Scientist: One arginine in this site sits in a loop just ahead of a strongly basic stretch of helix. It belongs to our target, a HEPN domain-containing protein from Alphaproteobacteria: MVAVADEYRLSASLLLRNGRPREPRSRAPFRMVAIHAVELYLNAFLLHSGHAAGQVRGLQHNLAARADLACEFGLSLRKRTREHLHAMARSREFLITRYVPSGTSLSEINRLQATLAEVAQKVSAAI

The starting binder is an antibody Fv: VH: QVQLVESGGGLIQPGGSLRLSCAASGFTFSKYAMSWVRQAPGKGLEWVSVIYLGGRTNYADSVKGRFTISRDNSKNTLYLQMNSLRAEDTAVYYCARNPRRRNALAYWGQGTLVTVSS VL: QSALTQPPSASGSPGQSVTISCTGTSSDDLDLDDVSWYQQHPGKAPKLMIYEDDDRASGVPDRFSGSKSGNTASLTVSGLQAEDEADYYCSSYYNNNNPAVFGGGTKLTVL

In silico complex, binder last:
Amino acid sequence: MVAVADEYRLSASLLLRNGRPREPRSRAPFRMVAIHAVELYLNAFLLHSGHAAGQVRGLQHNLAARADLACEFGLSLRKRTREHLHAMARSREFLITRYVPSGTSLSEINRLQATLAEVAQKVSAAI
Amino acid sequence: QVQLVESGGGLIQPGGSLRLSCAASGFTFSKYAMSWVRQAPGKGLEWVSVIYLGGRTNYADSVKGRFTISRDNSKNTLYLQMNSLRAEDTAVYYCARNPRRRNALAYWGQGTLVTVSS
Amino acid sequence: QSALTQPPSASGSPGQSVTISCTGTSSDDLDLDDVSWYQQHPGKAPKLMIYEDDDRASGVPDRFSGSKSGNTASLTVSGLQAEDEADYYCSSYYNNNNPAVFGGGTKLTVL
Repeated sequence: MVAVADEYRLSASLLLRNGRPREPRSRAPFRMVAIHAVELYLNAFLLHSGHAAGQVRGLQHNLAARADLACEFGLSLRKRTREHLHAMARSREFLITRYVPSGTSLSEINRLQATLAEVAQKVSAAI
Repeated sequence: QVQLVESGGGLIQPGGSLRLSCAASGFTFSKYAMSWVRQAPGKGLEWVSVIYLGGRTNYADSVKGRFTISRDNSKNTLYLQMNSLRAEDTAVYYCARNPRRRNALAYWGQGTLVTVSS
Repeated sequence: QSALTQPPSASGSPGQSVTISCTGTSSDDLDLDDVSWYQQHPGKAPKLMIYEDDDRASGVPDRFSGSKSGNTASLTVSGLQAEDEADYYCSSYYNNNNPAVFGGGTKLTVL
């Protein structure tokens, strides 16, 4: 699971570098891949902590629920990261990146990069 | 009302072993991560170890390989097995309850003194 | 050596305000996050006062307040009272140690 999440994280880095300054939508693939990598890291931690695959699938794309459960089982996330994961869940940013959204609730690129980096590091260190 | 009561402290020679216990009451013990925090005489607080839901553990570098945290949910009891004790392990050891989803320690026992001396 | 630096002492007169600082090392370019403050009277266990940078724990008077800016957190005690004389410790997730790193402590004296 962590190895797959690592591949998505590496792919997110490539997609970010290939973004085009005059085309804001050129960053959409980065956002989708980065958010999915975060979900996969949280899934890997939850499975490592003894949760059943069905329970983890039952969380669907709710990053807030995943993060909360992971923290109860020992994933130490910074407050700003926990708040960012909750904000993304409230705005349904995962769905927004799949369907042309009507809102303006997209995360800052730097915030999303920081969240992915922290989750990747802390999950990899805990497993 | 949450209560945490430590026991098992005492005087021990360097190289010796002790097992500390923390009896918990007033809450559903199995639903909370639990920590040990120590304080050397006249010094500050130091995190020692934590045990999470599902049994995952972590330790301060200064005690890794020598101390083992464990719990028995059927007895509402947290343990710290301390082996290969050193003079620098002399401290009051506190049992504390981790919050379910936060990092702050809201509930503490009154502590038990461990003295490691020749 | 603690990764969080506190002044070893602070003092104030009854009714005044005192601020205690907690500063992380800047060597890793890490901002403090999720800061907690603990009060400890002699011979007693620590008591949680502030968590998540600025939230008061249950039963803590509003004259205790927390703040954080960048790599420095502060505890302010306003309307200082004799029972506020105690040791105060900050803690933060400054590195990957879990659950937290503690500061070295500040002895607050009420004059």

How do they meet?

Colleague: That is target Arg78, which faces acidic light-chain loops along with Lys79, Arg80 and Arg82. The heavy chain covers target Glu72, Phe73 and Gly74. Binder residues carry HC or LC, for heavy or light chain, and unprefixed residues are the target's; numbering is sequential along each chain. All structures and outcomes here are computed, not measured.

Scientist: What does HC Tyr52Val + LC Leu32Ile do?

Colleague: The variant is a poorer predicted binder, with no reliable placement on the target. HC Tyr52 rests against Phe73 and Gly74, which valine may be too short to reach, though the edit at LC 32, beside Arg78, could also contribute.

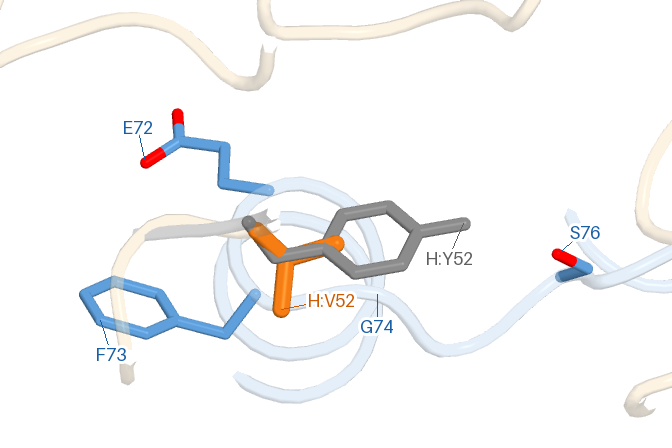
HC Tyr52Val near Phe73 and Gly74, with the old side chain gray, the new one orange and target residues blue. Only one of the repeated predictions is pictured each time, with dashes for its possible hydrogen bonds; the description keeps to bonds found in a majority of the models.

Scientist: And HC Leu53Ala + LC Leu32Phe + LC Asn98Arg?

Colleague: This is expected to be a much weaker binder, and its pose is uncertain. Alanine trims the leucine lying against Glu72 and Phe73, while the bulkier light-chain residues might crowd the loop from Gly74 to Arg78.

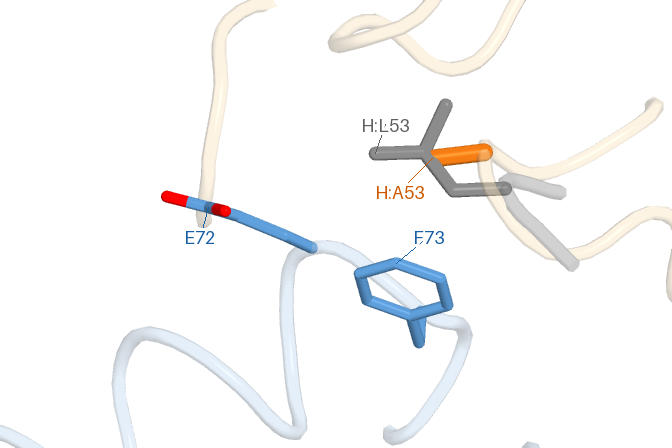
HC Leu53Ala beside Glu72 and Phe73.

Scientist: What about HC Pro99Ile + LC Asp33Glu?

Colleague: The pair is predicted to be helpful and enters the parent sequence, the design that further edits build on. LC 33 exchanges its contacts with Lys79 for salt bridges to Arg78 and Lys122. Glutamate's extra reach plausibly outweighs approaching the like-charged Glu118 and losing bridges elsewhere to Lys79 and Arg82. HC 99 makes no lasting contact either way, but replacing proline could reshape CDR-H3.

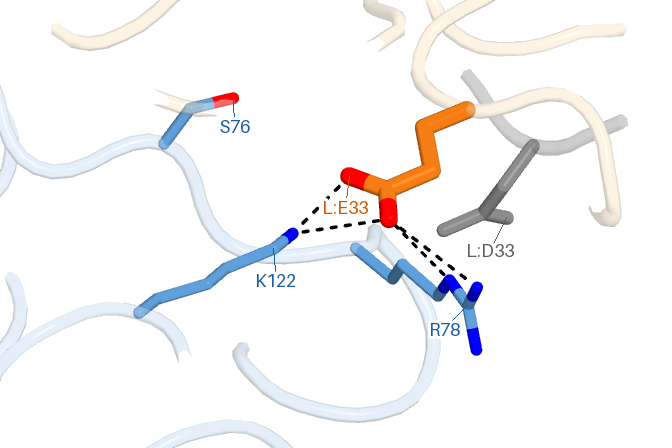
LC Asp33Glu with Ser76, Arg78 and Lys122.

Scientist: How does HC Arg101Leu + HC Arg102Glu + LC Asn96Asp fare?

Colleague: It is a far poorer predicted binder, without a dependable pose. Leucine cannot make HC Arg101's salt bridges to Asp68 and Glu72, and aspartate may forfeit LC Asn96's hydrogen bond to the Lys122 backbone. Reversing the charge of HC Arg102, next to Arg82, looks attractive but does not rescue the combination.

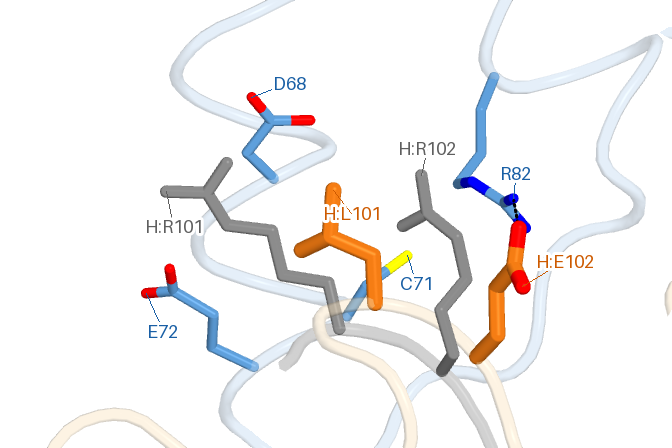
HC Arg101Leu + HC Arg102Glu with Asp68, Glu72 and Arg82.

Scientist: Take HC Gly54Ser + HC Arg100Asn + LC Glu33Arg.

Colleague: Together they are predicted to be very harmful, and no convincing complex emerges. Arginine at LC 33 probably repels Arg78 and Lys122, while asparagine at HC 100 lacks the charge to pair with Glu72.

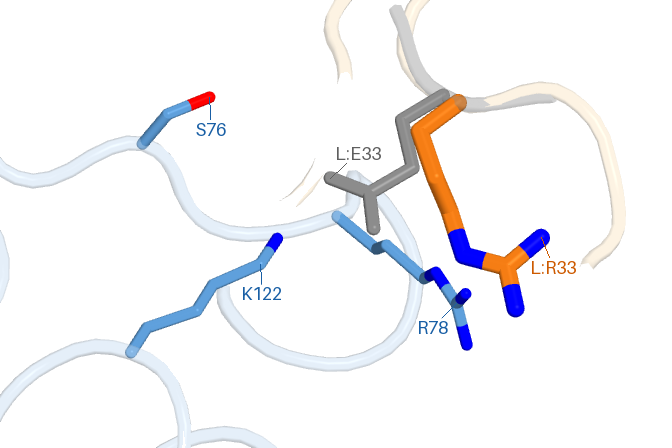
LC Glu33Arg near Arg78 and Lys122.

Scientist: What happens with HC Tyr52Gln + LC Glu33Met + LC Glu52Trp?

Colleague: That variant is expected to be a weaker binder. Methionine loses the bridges to Arg78 and Lys122, tryptophan lies against Lys79 and Arg82 without the old bridge to Arg82, and glutamine only grazes Phe73 and Gly74. Bulk seems not to cover these combined losses.

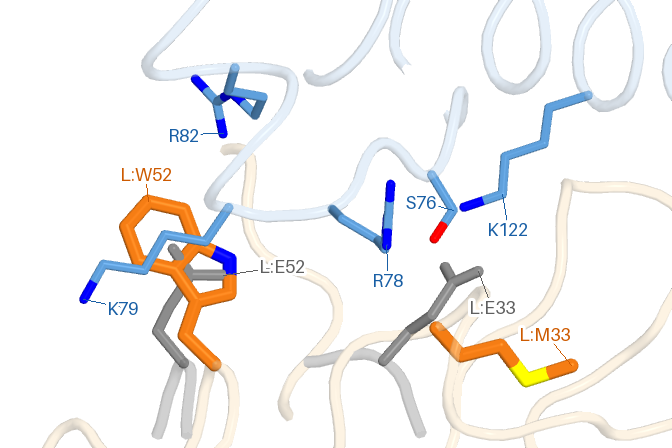
LC Glu33Met + LC Glu52Trp among Arg78, Lys79, Arg82 and Lys122.

Scientist: And HC Arg101Gly + LC Asp31Glu?

Colleague: This is a better predicted binder and becomes the parent sequence. Aspartate at LC 31 only brushes Arg78, whereas the longer glutamate forms salt bridges with Arg78 and Arg80. Glycine gives up HC Arg101's bridges to Asp68 and Glu72, so those appear dispensable, and their loss alone is unlikely to explain the HC Arg101Leu variant.

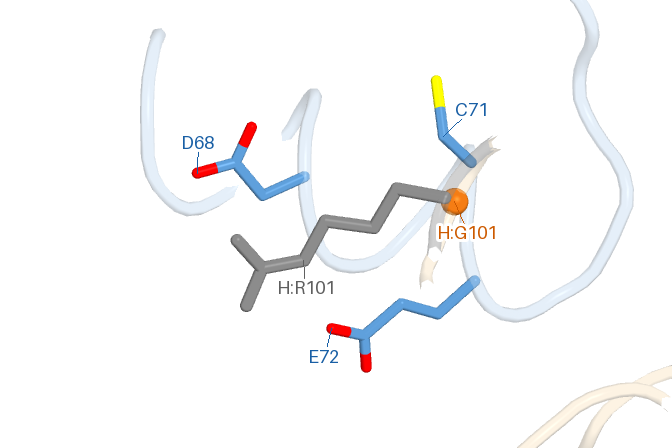
HC Arg101Gly beside Asp68, Cys71 and Glu72.

Scientist: What of HC Gly54Asp + HC Arg100His + HC Gly101Ala?

Colleague: It is expected to be a far weaker binder and cannot be placed reliably. Mostly neutral histidine is a doubtful substitute for the arginine paired with Glu72. Both glycines skim the target, HC 54 at Phe73 and HC 101 at Cys71 and Glu72, so side chains there may fit badly.

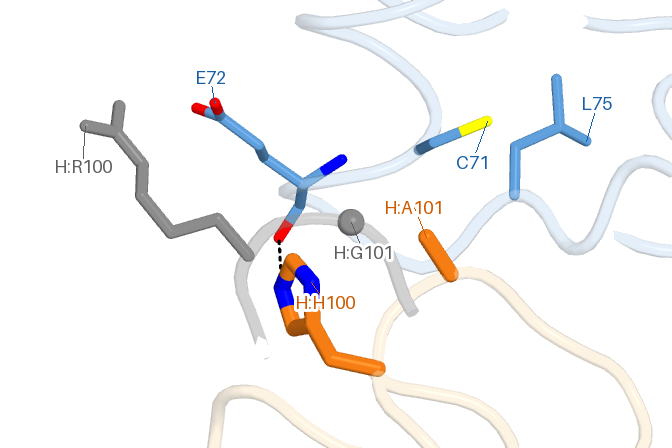
HC Gly101Ala + HC Arg100His with Cys71, Glu72 and Leu75.

Scientist: How about HC Leu53Phe + LC Tyr93Phe?

Colleague: These edits are predicted to be harmful. HC 53 still meets Glu72 and Phe73, and LC 93 still meets Ser76, so the local contacts don't explain it. Elsewhere, HC Arg56 leaves Ala126 for the Phe73 backbone, suggesting a shifted fit.

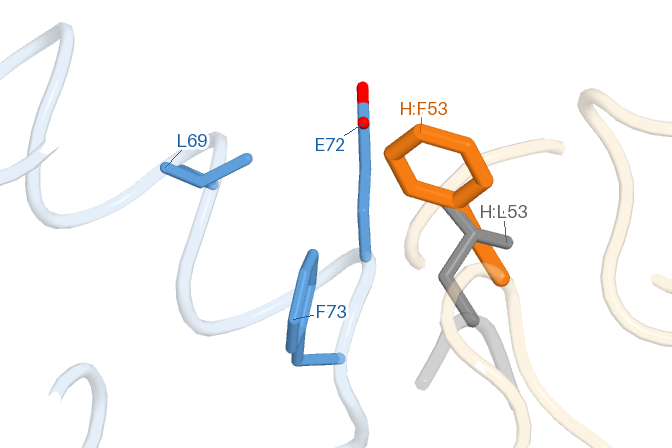
HC Leu53Phe near Leu69, Glu72 and Phe73.

Scientist: And HC Gly54Leu + HC Arg56Ser?

Colleague: The result is a much poorer predicted binder with no trustworthy pose. HC Arg56 lies against Ala126 and hydrogen-bonds to its backbone, a distance serine probably cannot span. Leucine may also crowd Phe73.

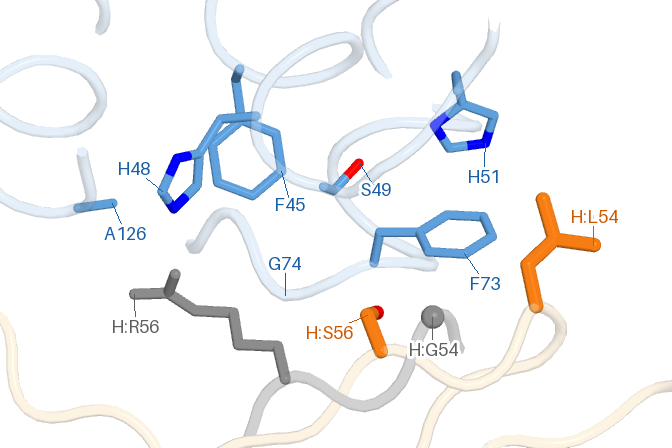
HC Arg56Ser + HC Gly54Leu with Phe45, Phe73 and Ala126.

Scientist: What comes of HC Arg102Tyr + LC Glu31Asp + LC Asp53Tyr?

Colleague: The set is predicted to be strongly harmful. Shortening LC 31 keeps the bridge to Arg78 but loses Arg80, again suggesting that reach matters. The tyrosines settle against Arg82 and Lys79 respectively, and either could share the blame, even though the first removes a like-charge pairing.

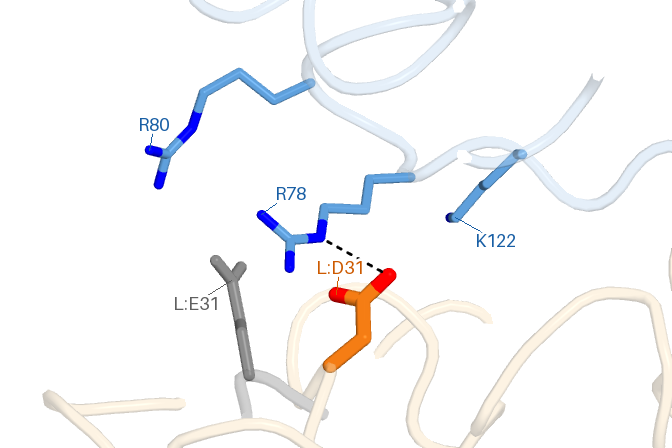
LC Glu31Asp with Arg78, Arg80 and Lys122.

Scientist: Consider HC Leu53His + LC Glu52Tyr + LC Tyr93Leu.

Colleague: That is predicted to be harmless but no real gain, so the parent sequence stays. Tyrosine at LC 52 trades the Arg82 salt bridge for a hydrogen bond to the Leu77 backbone and packing along Arg78, Lys79 and Arg82. This may offset HC 53 losing Glu72 and LC 93 drawing back from Ser76.

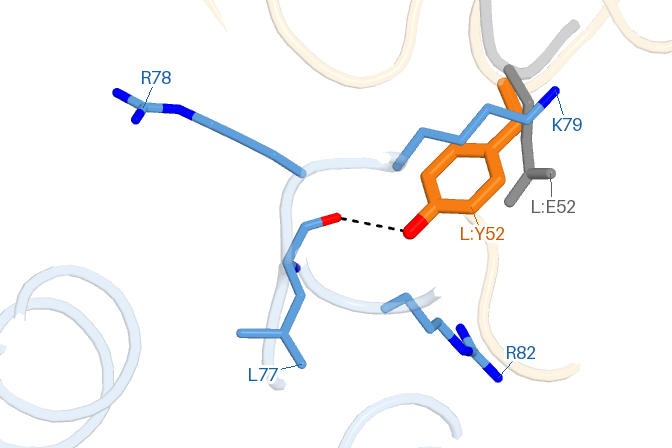
LC Glu52Tyr among Leu77, Arg78, Lys79 and Arg82.

Scientist: What about HC Tyr52Asn + HC Arg100Lys?

Colleague: It is a poorer predicted binder. Lysine touches Glu72 but loses the salt bridge, so arginine's shape may matter as well as its charge. Asparagine keeps contact with Phe73 and Gly74, though it offers less surface than a ring.

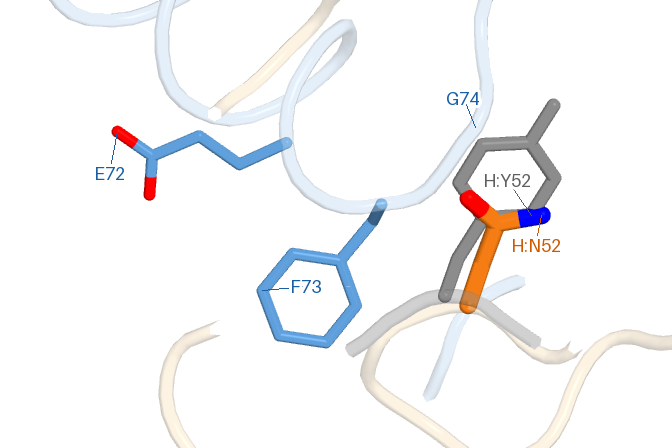
HC Tyr52Asn beside Glu72, Phe73 and Gly74.

Scientist: And HC Lys31Asp + LC Asn96His + LC Ala100Ile?

Colleague: This variant is expected to be a stronger binder and takes over as the parent sequence. Where asparagine only skims Gln121, Lys122 and Ala125, histidine rests on Ala125 and Ala126, whose small side chains may suit a flat ring. HC Arg56 also gains contact with Phe45, and HC Asn103 hydrogen-bonds to Ser76. The other edited positions make no stable contact but could act indirectly.

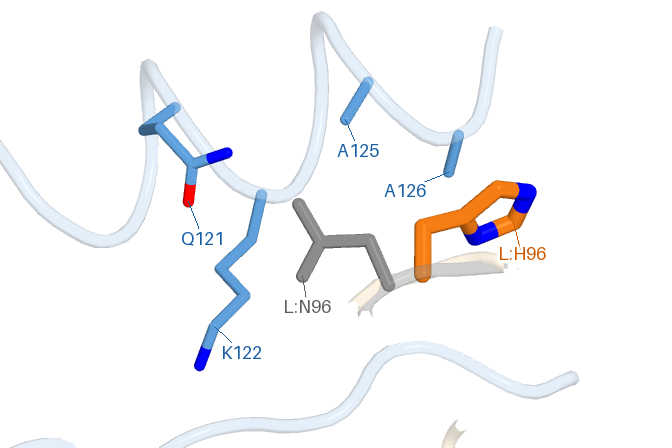
LC Asn96His with Gln121, Lys122, Ala125 and Ala126.

Scientist: How does HC Leu53Ala + LC Glu33Gln + LC Tyr93Asn compare?

Colleague: It is expected to be a weaker binder. Glutamine hydrogen-bonds to Lys122 and the Ser76 backbone but makes no salt bridges, suggesting that length without charge is not enough. The smaller residues also lose packing, HC 53 with Glu72 and LC 93 with Lys122.

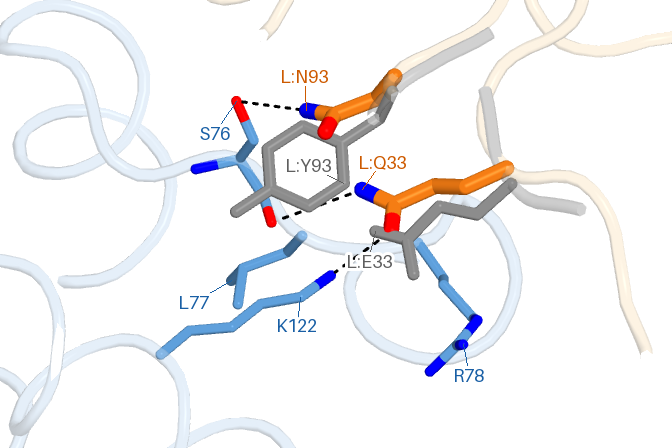
LC Glu33Gln + LC Tyr93Asn near Ser76, Arg78 and Lys122.

Scientist: Which design comes out best overall?

Colleague: The one carrying HC Lys31Asp + HC Pro99Ile + HC Arg101Gly + LC Asp31Glu + LC Asp33Glu + LC Asn96His + LC Ala100Ile. It is a far better predicted binder than the start, with a confidently modelled interface: VH: QVQLVESGGGLIQPGGSLRLSCAASGFTFSDYAMSWVRQAPGKGLEWVSVIYLGGRTNYADSVKGRFTISRDNSKNTLYLQMNSLRAEDTAVYYCARNIRGRNALAYWGQGTLVTVSS VL: QSALTQPPSASGSPGQSVTISCTGTSSDDLELEDVSWYQQHPGKAPKLMIYEDDDRASGVPDRFSGSKSGNTASLTVSGLQAEDEADYYCSSYYNHNNPIVFGGGTKLTVL

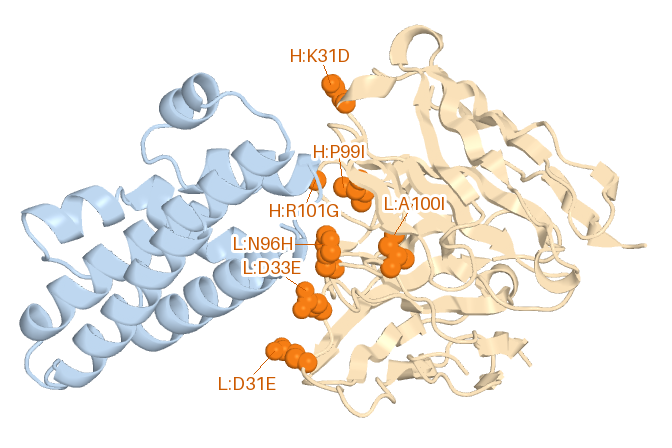
The whole final complex, with the target pale blue, the binder pale orange and side chains that differ from the start as orange spheres.

Scientist: So what does this target want from a binder?

Colleague: The edits come in groups, so individual roles are inferred. Against the basic patch, the predictions favor long acidic side chains: LC Glu31 for Arg80, and LC Glu33 for Arg78 and Lys122. LC Asp54 and LC Asp55 pair with Lys79, and LC Glu52 with Arg82, although tyrosine appears tolerable at LC 52.

Elsewhere they favor rings at HC Tyr52, over Phe73 and Gly74, and at LC His96, over Ala125 and Ala126. Arginine suits HC 100, facing Glu72, and HC 56, reaching Phe45 and Ala126. HC Leu53 and LC Tyr93 add packing but allow some substitution.

The predictions argue against shortening LC Glu31, neutralizing or reversing LC Glu33, shrinking HC Tyr52, replacing either of those arginines, or giving HC Gly54 a side chain.